Interviewer: The surface this nanobody covers is a helical stretch and a neighbouring loop on a bacterial response regulatory domain-containing protein.

The target sequence is: MNHKAVPLKRIMCVEDDEDIRQILEIALQHIGQFEILLCENGERALQQVNNFQPDLIMLDVMMPVMDGPSTLTALREIPGGKEIPVIFMTAKVQPSEIKHYLSLGALDVIAKPFDPMTLPQQIETIWGKALRQD

The starting binder is: EVQLVESGGGVVQPGGSLRLSCAASGFTHTILIAYWYRQAAGIERELIASIVIFDNIKYVDSVKGRFTISRDNSENTMYLQMNSLRAEDTGLYYCATLSWSPEEYLKVWGQGTLVTVSS

Predicted structure:
């Protein structure tokens, strides 16, 4: 039993690829039973973060126009987005790139392609570690 | 090799019915979502129905109440029951799904089956 149990309920996903957004919907909403908001780009995420009030933002790194790191920077300038934990989603990367994404303040990095059947458990594991602040 | 094969198209009178099938083979993972698209001549493919594992079903307004998407318990065949067909339903009907591997995601398409609604 966790000493600080804060359930993960609302997840915002920012991903420009329509097929990957559909996979995220299946994995997180249908399998994982989370309440989700799918945003096709960083601008949409900025517009919606205050209304949706996510507990967690999953953020694709490689997007046209406004990439994931730029979106995170912009989110941190908005009061509603300032404190929300972020997990980056990225294609296979070198350890130095992963270290860079973590240095931006992300909770973790999830490699793409992820397995939709196991993604909810992967996220819950990351969430549980963040709550313990170990 | 992953493959989707549609069948069941044909010529039908307005108000008639057809049942389309989409048989999947070669997949190494559970099929989590299946789609039906249609394409009229000179127009881009239009998503008309989808079904997600554990039966979340969506339809576009133009087919609601007339078309029913379903899948069998084996999850290897998807169906589209089309009732009350209209001339504007004429077109190529494609099934599609999402496939993934450690290297990539991709959308897999069937070759299509023709539905013609004419008097």
């Amino acid at each position: 039993m966790n000493h600080k149990a804060v359930p993960l309920k609302r997840i915002m996903c920012v991903e420009d690829d329509e097929d990957i957004r559909q996979i995220l919907e299946i994995a997180l909403q249908h399998i994982g039973q989370f309440e989700i908001l799918l945003c096709e780009n960083g601008e949409r995420a900025l517009q919606q973060v205050n209304n949706f009030q996510p507990d967690l933002i999953m953020l694709d790194v490689m997007m046209p126009v406004m990439d994931g790191p730029s979106t995170l920077t912009a989110l941190r300038e908005i009061p509603g987005g300032k404190e929300i934990p972020v997990i980056f989603m990225t294609a296979k990367v070198q350890p130095s790139e992963i270290k860079h994404y973590l240095s931006l303040g992300a909770l973790d990095v999830i490699a793409k392609p992820f397995d939709p059947m196991t993604l909810p458990q992967q996220i819950e594991t990351i969430w549980g570690k963040a709550l313990r602040q170990d | 090799e992953v493959q989707l094969v549609e069948s069941g198209g044909g010529v039908v009178q307005p108000g008639g019915s057809l049942r389309l099938s989409c048989a999947a083979s070669g997949f190494t993972h559970t099929i989590l979502i299946a789609y039906w698209y249609r394409q009229a001549a000179g127009i881009e493919r239009e998503l008309i129905a989808s079904i997600v594992i554990f039966d979340n079903i969506k339809y576009v307004d133009s087919v609601k109440g007339r078309f029913t998407i379903s899948r069998d318990n084996s999850e290897n065949t998807m169906y589209l029951q089309m009732n009350s067909l209209r001339a504007e339903d004429t077109g190529l009907y494609y099934c599609a799904t999402l496939s993934w591997s450690p290297e990539e995601y991709l959308k897999v398409w069937g070759q299509g089956t023709l539905v013609t609604v004419s008097s």

How should we read the comparisons?

Designer: Every structure and outcome here is a computed prediction, with no assay behind it. Numbering runs sequentially along each chain, not by an antibody scheme. The target's helical stretch spans D19 to I31, and its loop P113 to M117. Each step mutates the binder, starting from the best design so far.

Interviewer: First come I33R in CDR1 and L98T in CDR3. I33 rests on target Q22 and I26, and L98 on target D19, Q22 and I23. Keep or toss?

Designer: Toss; predicted binding worsens. No reliable bound arrangement emerges, and neither mutation can be blamed alone.

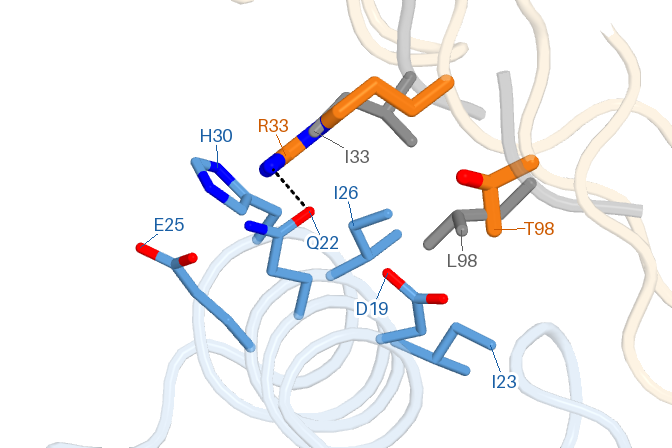
I33R and L98T near target D19, Q22, I23, E25, I26 and H30, with old side chains gray, new ones orange and target residues blue. Throughout, dashed lines are the polar contacts of just the one model drawn; a bond that most other predictions lack is treated as absent in the text.

Interviewer: N56, in CDR2, lies against target H30. Is N56L enhancing, neutral or detrimental for affinity?

Designer: Enhancing, by prediction, so it carries forward. Leucine still meets H30 and may offer the ring a better nonpolar surface. Elsewhere, binder Y35 and W100 gain hydrogen bonds to target D19 and the F114 backbone respectively, while binder L32 and V52 lose some packing.

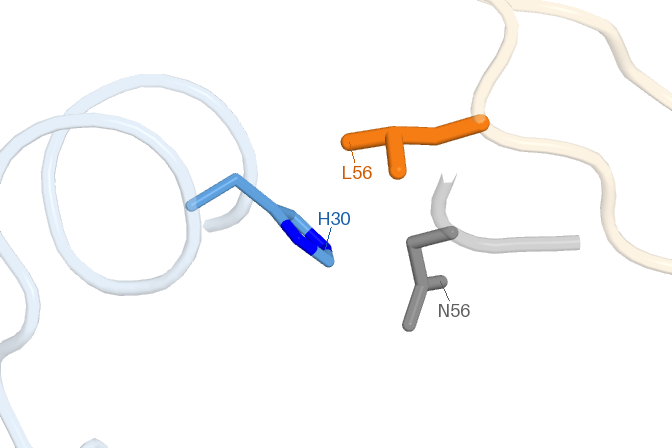
N56L beside target H30.

Interviewer: In CDR3, S101 grazes target P113, while Y105 sits on target I20, I23 and P113 and hydrogen-bonds to the F114 backbone. With S101G and Y105A, does the binder hold on differently?

Designer: Yes, its predicted hold weakens, so both are dropped. The binder shifts, and alanine only brushes target D19, I20 and I23. Losing tyrosine's ring and bond is the likely cause, though glycine's flexibility could contribute.

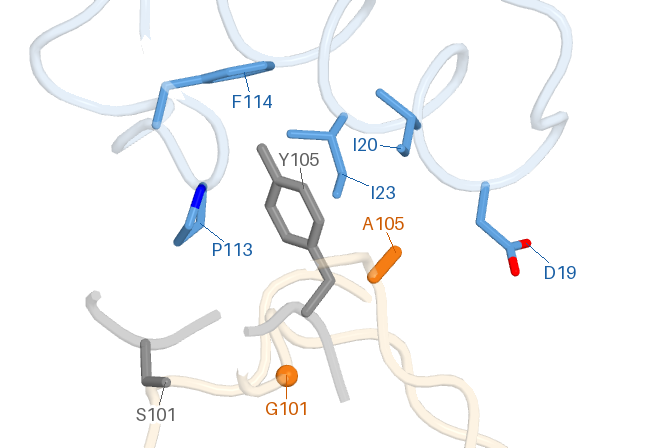
S101G and Y105A with target D19, I20, I23, P113 and F114.

Interviewer: V52, in CDR2, touches target I26. V52D: keep or toss?

Designer: Keep; predicted binding improves greatly. Aspartate touches the same I26, so the contacts don't explain the gain. A favorable polar interaction with nearby target H30 is one possibility.

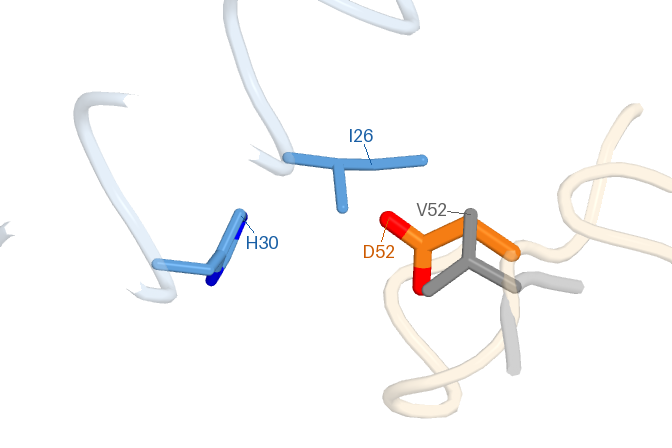
V52D with target I26 and H30.

Interviewer: How would you classify I33A, which trims the side chain lying on target Q22 and I26?

Designer: Detrimental to computed affinity, so I33 stays. Alanine loses Q22 and hardly reaches I26, suggesting it is too small to cover this part of the helix.

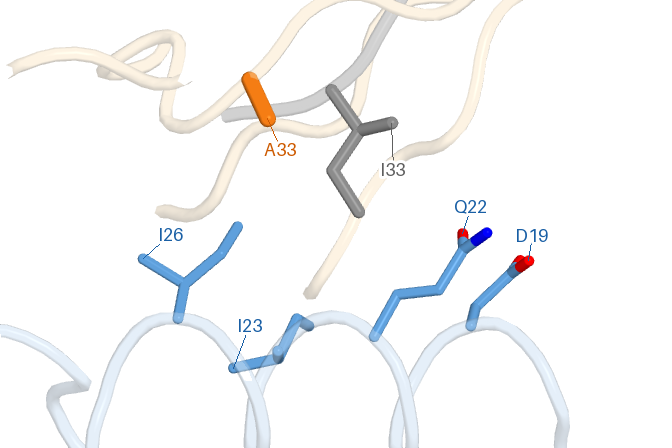
I33A with target D19, Q22, I23 and I26.

Interviewer: W100, in CDR3, lies along target P113 to P116, hydrogen-bonding to the backbone of P113 and F114. Does W100R change the hold?

Designer: Not really; the prediction is about the same, and W100 remains. Arginine loses those bonds but still lines P113, F114 and D115, so its long side chain may be an adequate substitute.

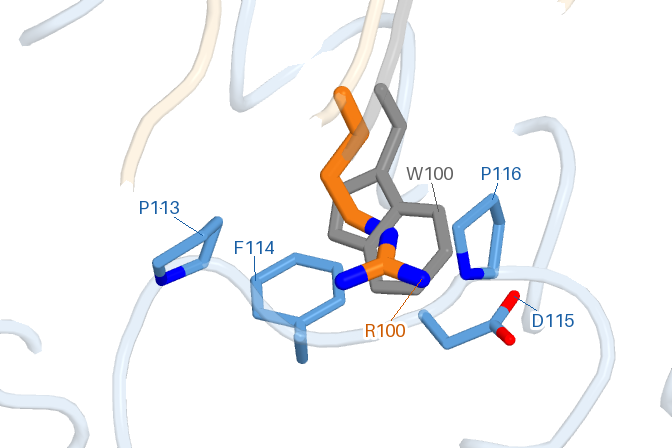
W100R along target P113, F114, D115 and P116.

Interviewer: Binder I33 contacts target Q22 and I26, and binder D52 also meets I26. I33Y with D52Y: keep or toss?

Designer: Toss; predicted binding is far worse. The binder has no dependable placement. Two large rings may crowd the helix, or the lost carboxylate may matter; this step can't separate them.

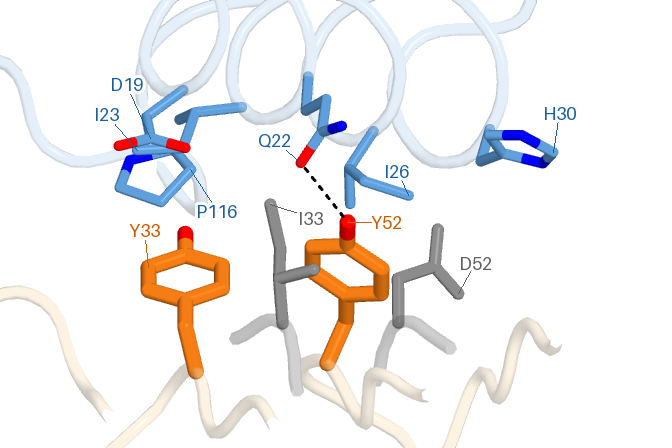
I33Y and D52Y with target D19, Q22, I23, I26, H30 and P116.

Interviewer: Binder Y35 hydrogen-bonds to target D19. Is Y35L enhancing, neutral or detrimental?

Designer: Neutral in the model, and not adopted. Leucine gives up the bond and just skims target Q22, which suggests the bond is dispensable.

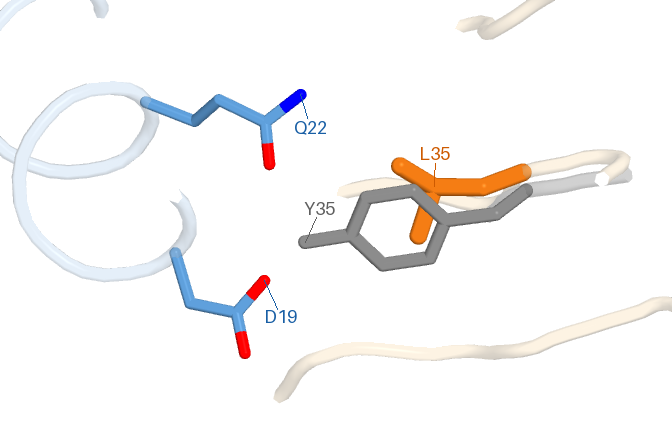
Y35L near target D19 and Q22.

Interviewer: I33H puts a polar ring where isoleucine meets target Q22 and I26. Does the binder hold on differently?

Designer: Yes, it is expected to hold less well, so isoleucine stays. Histidine retains I26 but loses Q22. As with alanine, the helix seems to prefer isoleucine's branched, nonpolar shape.

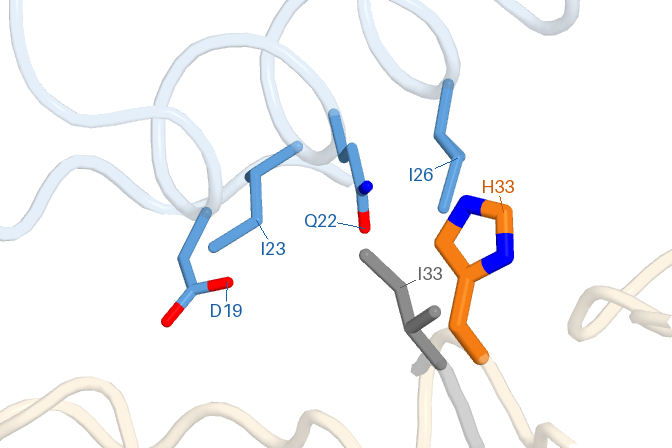
I33H with target D19, Q22, I23 and I26.

Interviewer: In CDR2, F54 covers target I26, H30 and I31, and L56 touches H30. F54V with L56V: keep or toss?

Designer: Keep both; predicted binding improves. Both valines touch H30, and V54 retains I31. Binder D52 gains a hydrogen bond to H30, and binder L32 reaches target I23. Smaller side chains may let CDR2 settle more comfortably, but neither mutation earns the credit alone.

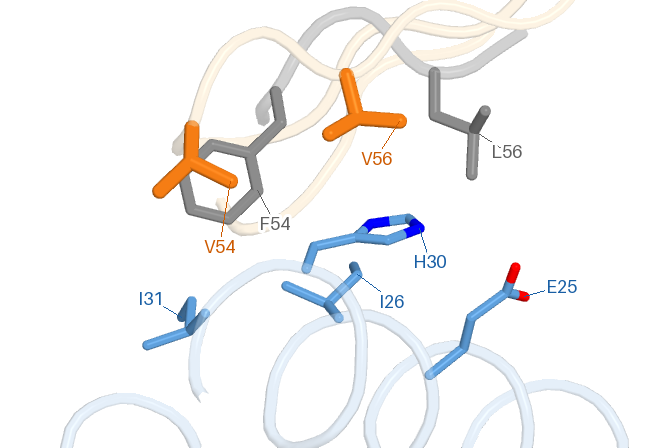
F54V and L56V with target E25, I26, H30 and I31.

Interviewer: Y105R replaces the tyrosine that rests on target I20, I23 and P113 and bonds to the F114 backbone. How do you classify it?

Designer: Strongly detrimental to predicted affinity, so Y105 stays. Arginine finds no lasting contact. A flexible, charged side chain probably suits this nonpolar patch poorly.

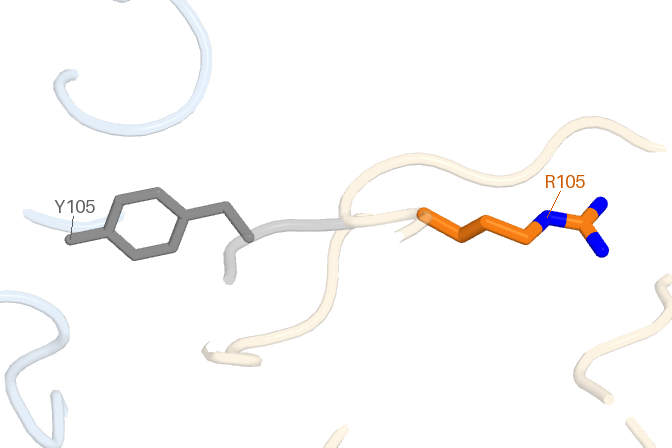
Y105R, with the old binder laid onto the new pose and no target residue close enough to draw.

Interviewer: L32, in CDR1, nestles against target I23 and P116. Does L32H alter the hold?

Designer: Yes, the modelled hold is far weaker, and leucine remains. Histidine touches the same residues, so those contacts alone don't explain it. Burying a polar ring between nonpolar side chains may be costly.

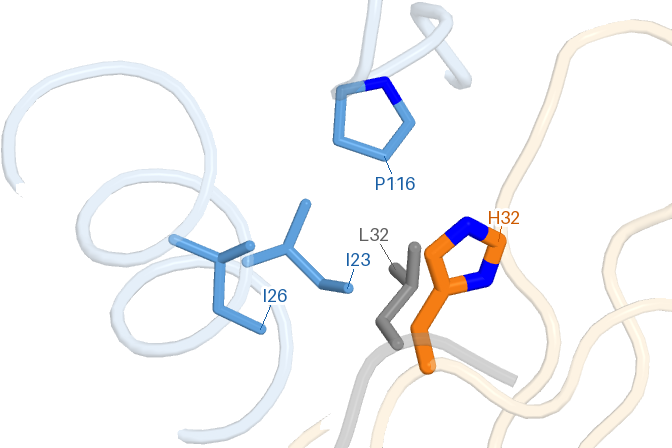
L32H with target I23, I26 and P116.

Interviewer: Binder D52 now touches target I26 and hydrogen-bonds to H30. D52S: keep or toss?

Designer: Toss; computed binding falls sharply. Serine keeps I26 but loses the H30 bond. Since valine also fares much worse than aspartate, the carboxylate probably matters.

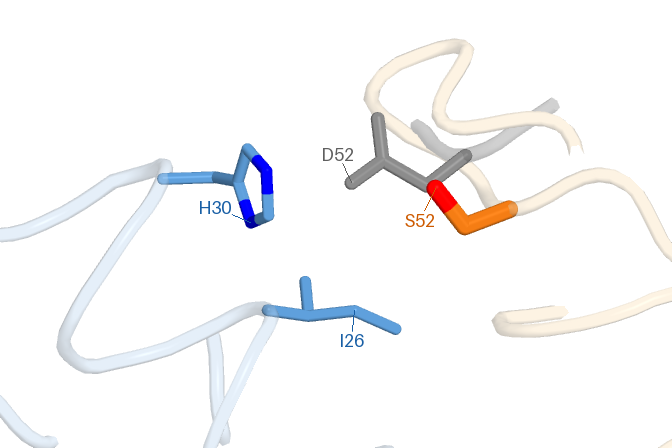
D52S beside target I26 and H30.

Interviewer: Binder L98 lies on target D19, Q22 and I23. Is L98Y enhancing, neutral or detrimental?

Designer: Highly detrimental, by prediction, so it is dropped. Tyrosine gains a hydrogen bond to D19 but loses Q22, and binder W100 loses its contacts with target F114. The larger ring plausibly disturbs the surrounding fit.

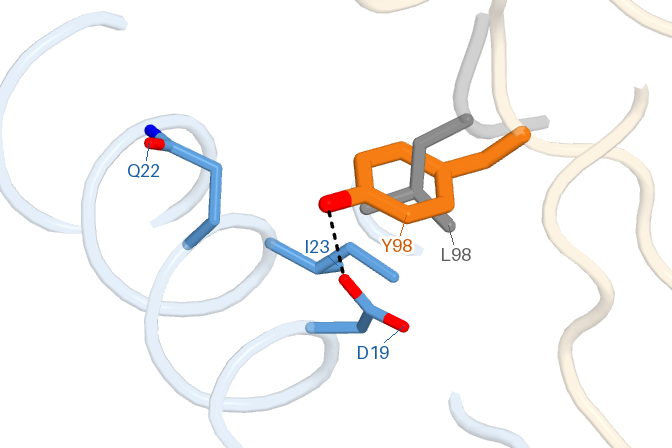
L98Y with target D19, Q22 and I23.

Interviewer: Binder S101 only brushes target P113. Does S101K hold on any differently?

Designer: Not really; predicted binding is much as before, and serine stays. Lysine also scarcely meets P113, so this position appears peripheral.

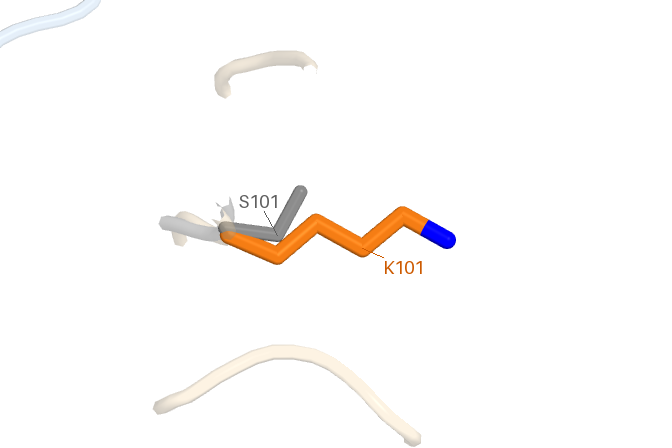
S101K, with no target residue close enough to draw.

Interviewer: In CDR2, D52 contacts target I26 and H30, and K58 forms a salt bridge with target E25. D52S with K58H: keep or toss?

Designer: Toss; predicted binding is far worse. The H30 bond disappears, and a hydrogen bond to E25 replaces the salt bridge. D52S alone causes a large drop, so the effect of K58H is unclear.

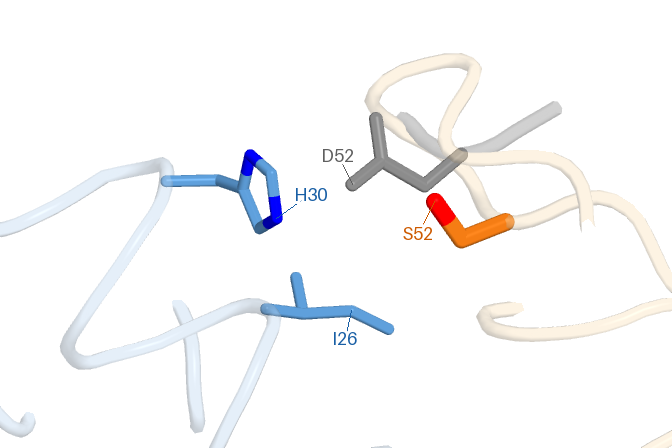
D52S with target I26 and H30.

Interviewer: Which design comes out best overall?

Designer: The one carrying V52D, F54V and N56V, the last by way of leucine. It is predicted to bind far better than the start, with a confidently modelled interface.

Its sequence is: EVQLVESGGGVVQPGGSLRLSCAASGFTHTILIAYWYRQAAGIERELIASIDIVDVIKYVDSVKGRFTISRDNSENTMYLQMNSLRAEDTGLYYCATLSWSPEEYLKVWGQGTLVTVSS

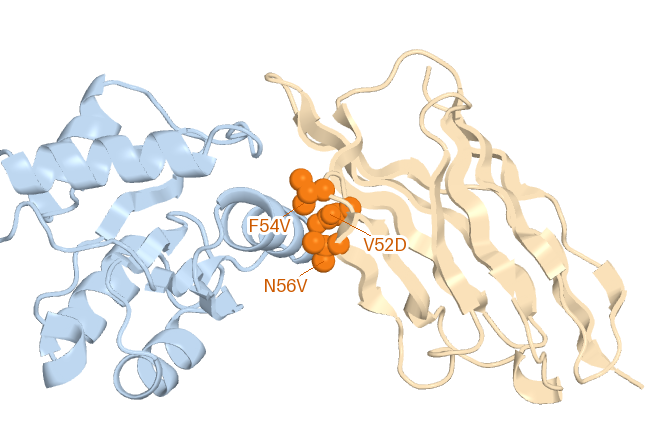
The final complex, with the target pale blue, the binder pale orange and side chains that differ from the start as orange spheres.

Interviewer: What does this target want from a binder?

Designer: The predictions favor closely fitted aliphatic side chains: binder L32 on target I23 and P116, I33 on target Q22 and I26, and L98 on target D19, Q22 and I23. They favor tyrosine at 105, spanning helix and loop, and aspartate at 52 facing target H30, with valines at 54 and 56 as a pair.

Binder K58 and K107 form salt bridges with target E25 and D19 respectively, though no step isolates their worth. Binder positions 35, 100 and 101 tolerate the single substitutions tried. The predictions argue against histidine at 32 or 33, alanine at 33, tyrosine at 98, arginine at 105, and giving up the carboxylate at 52.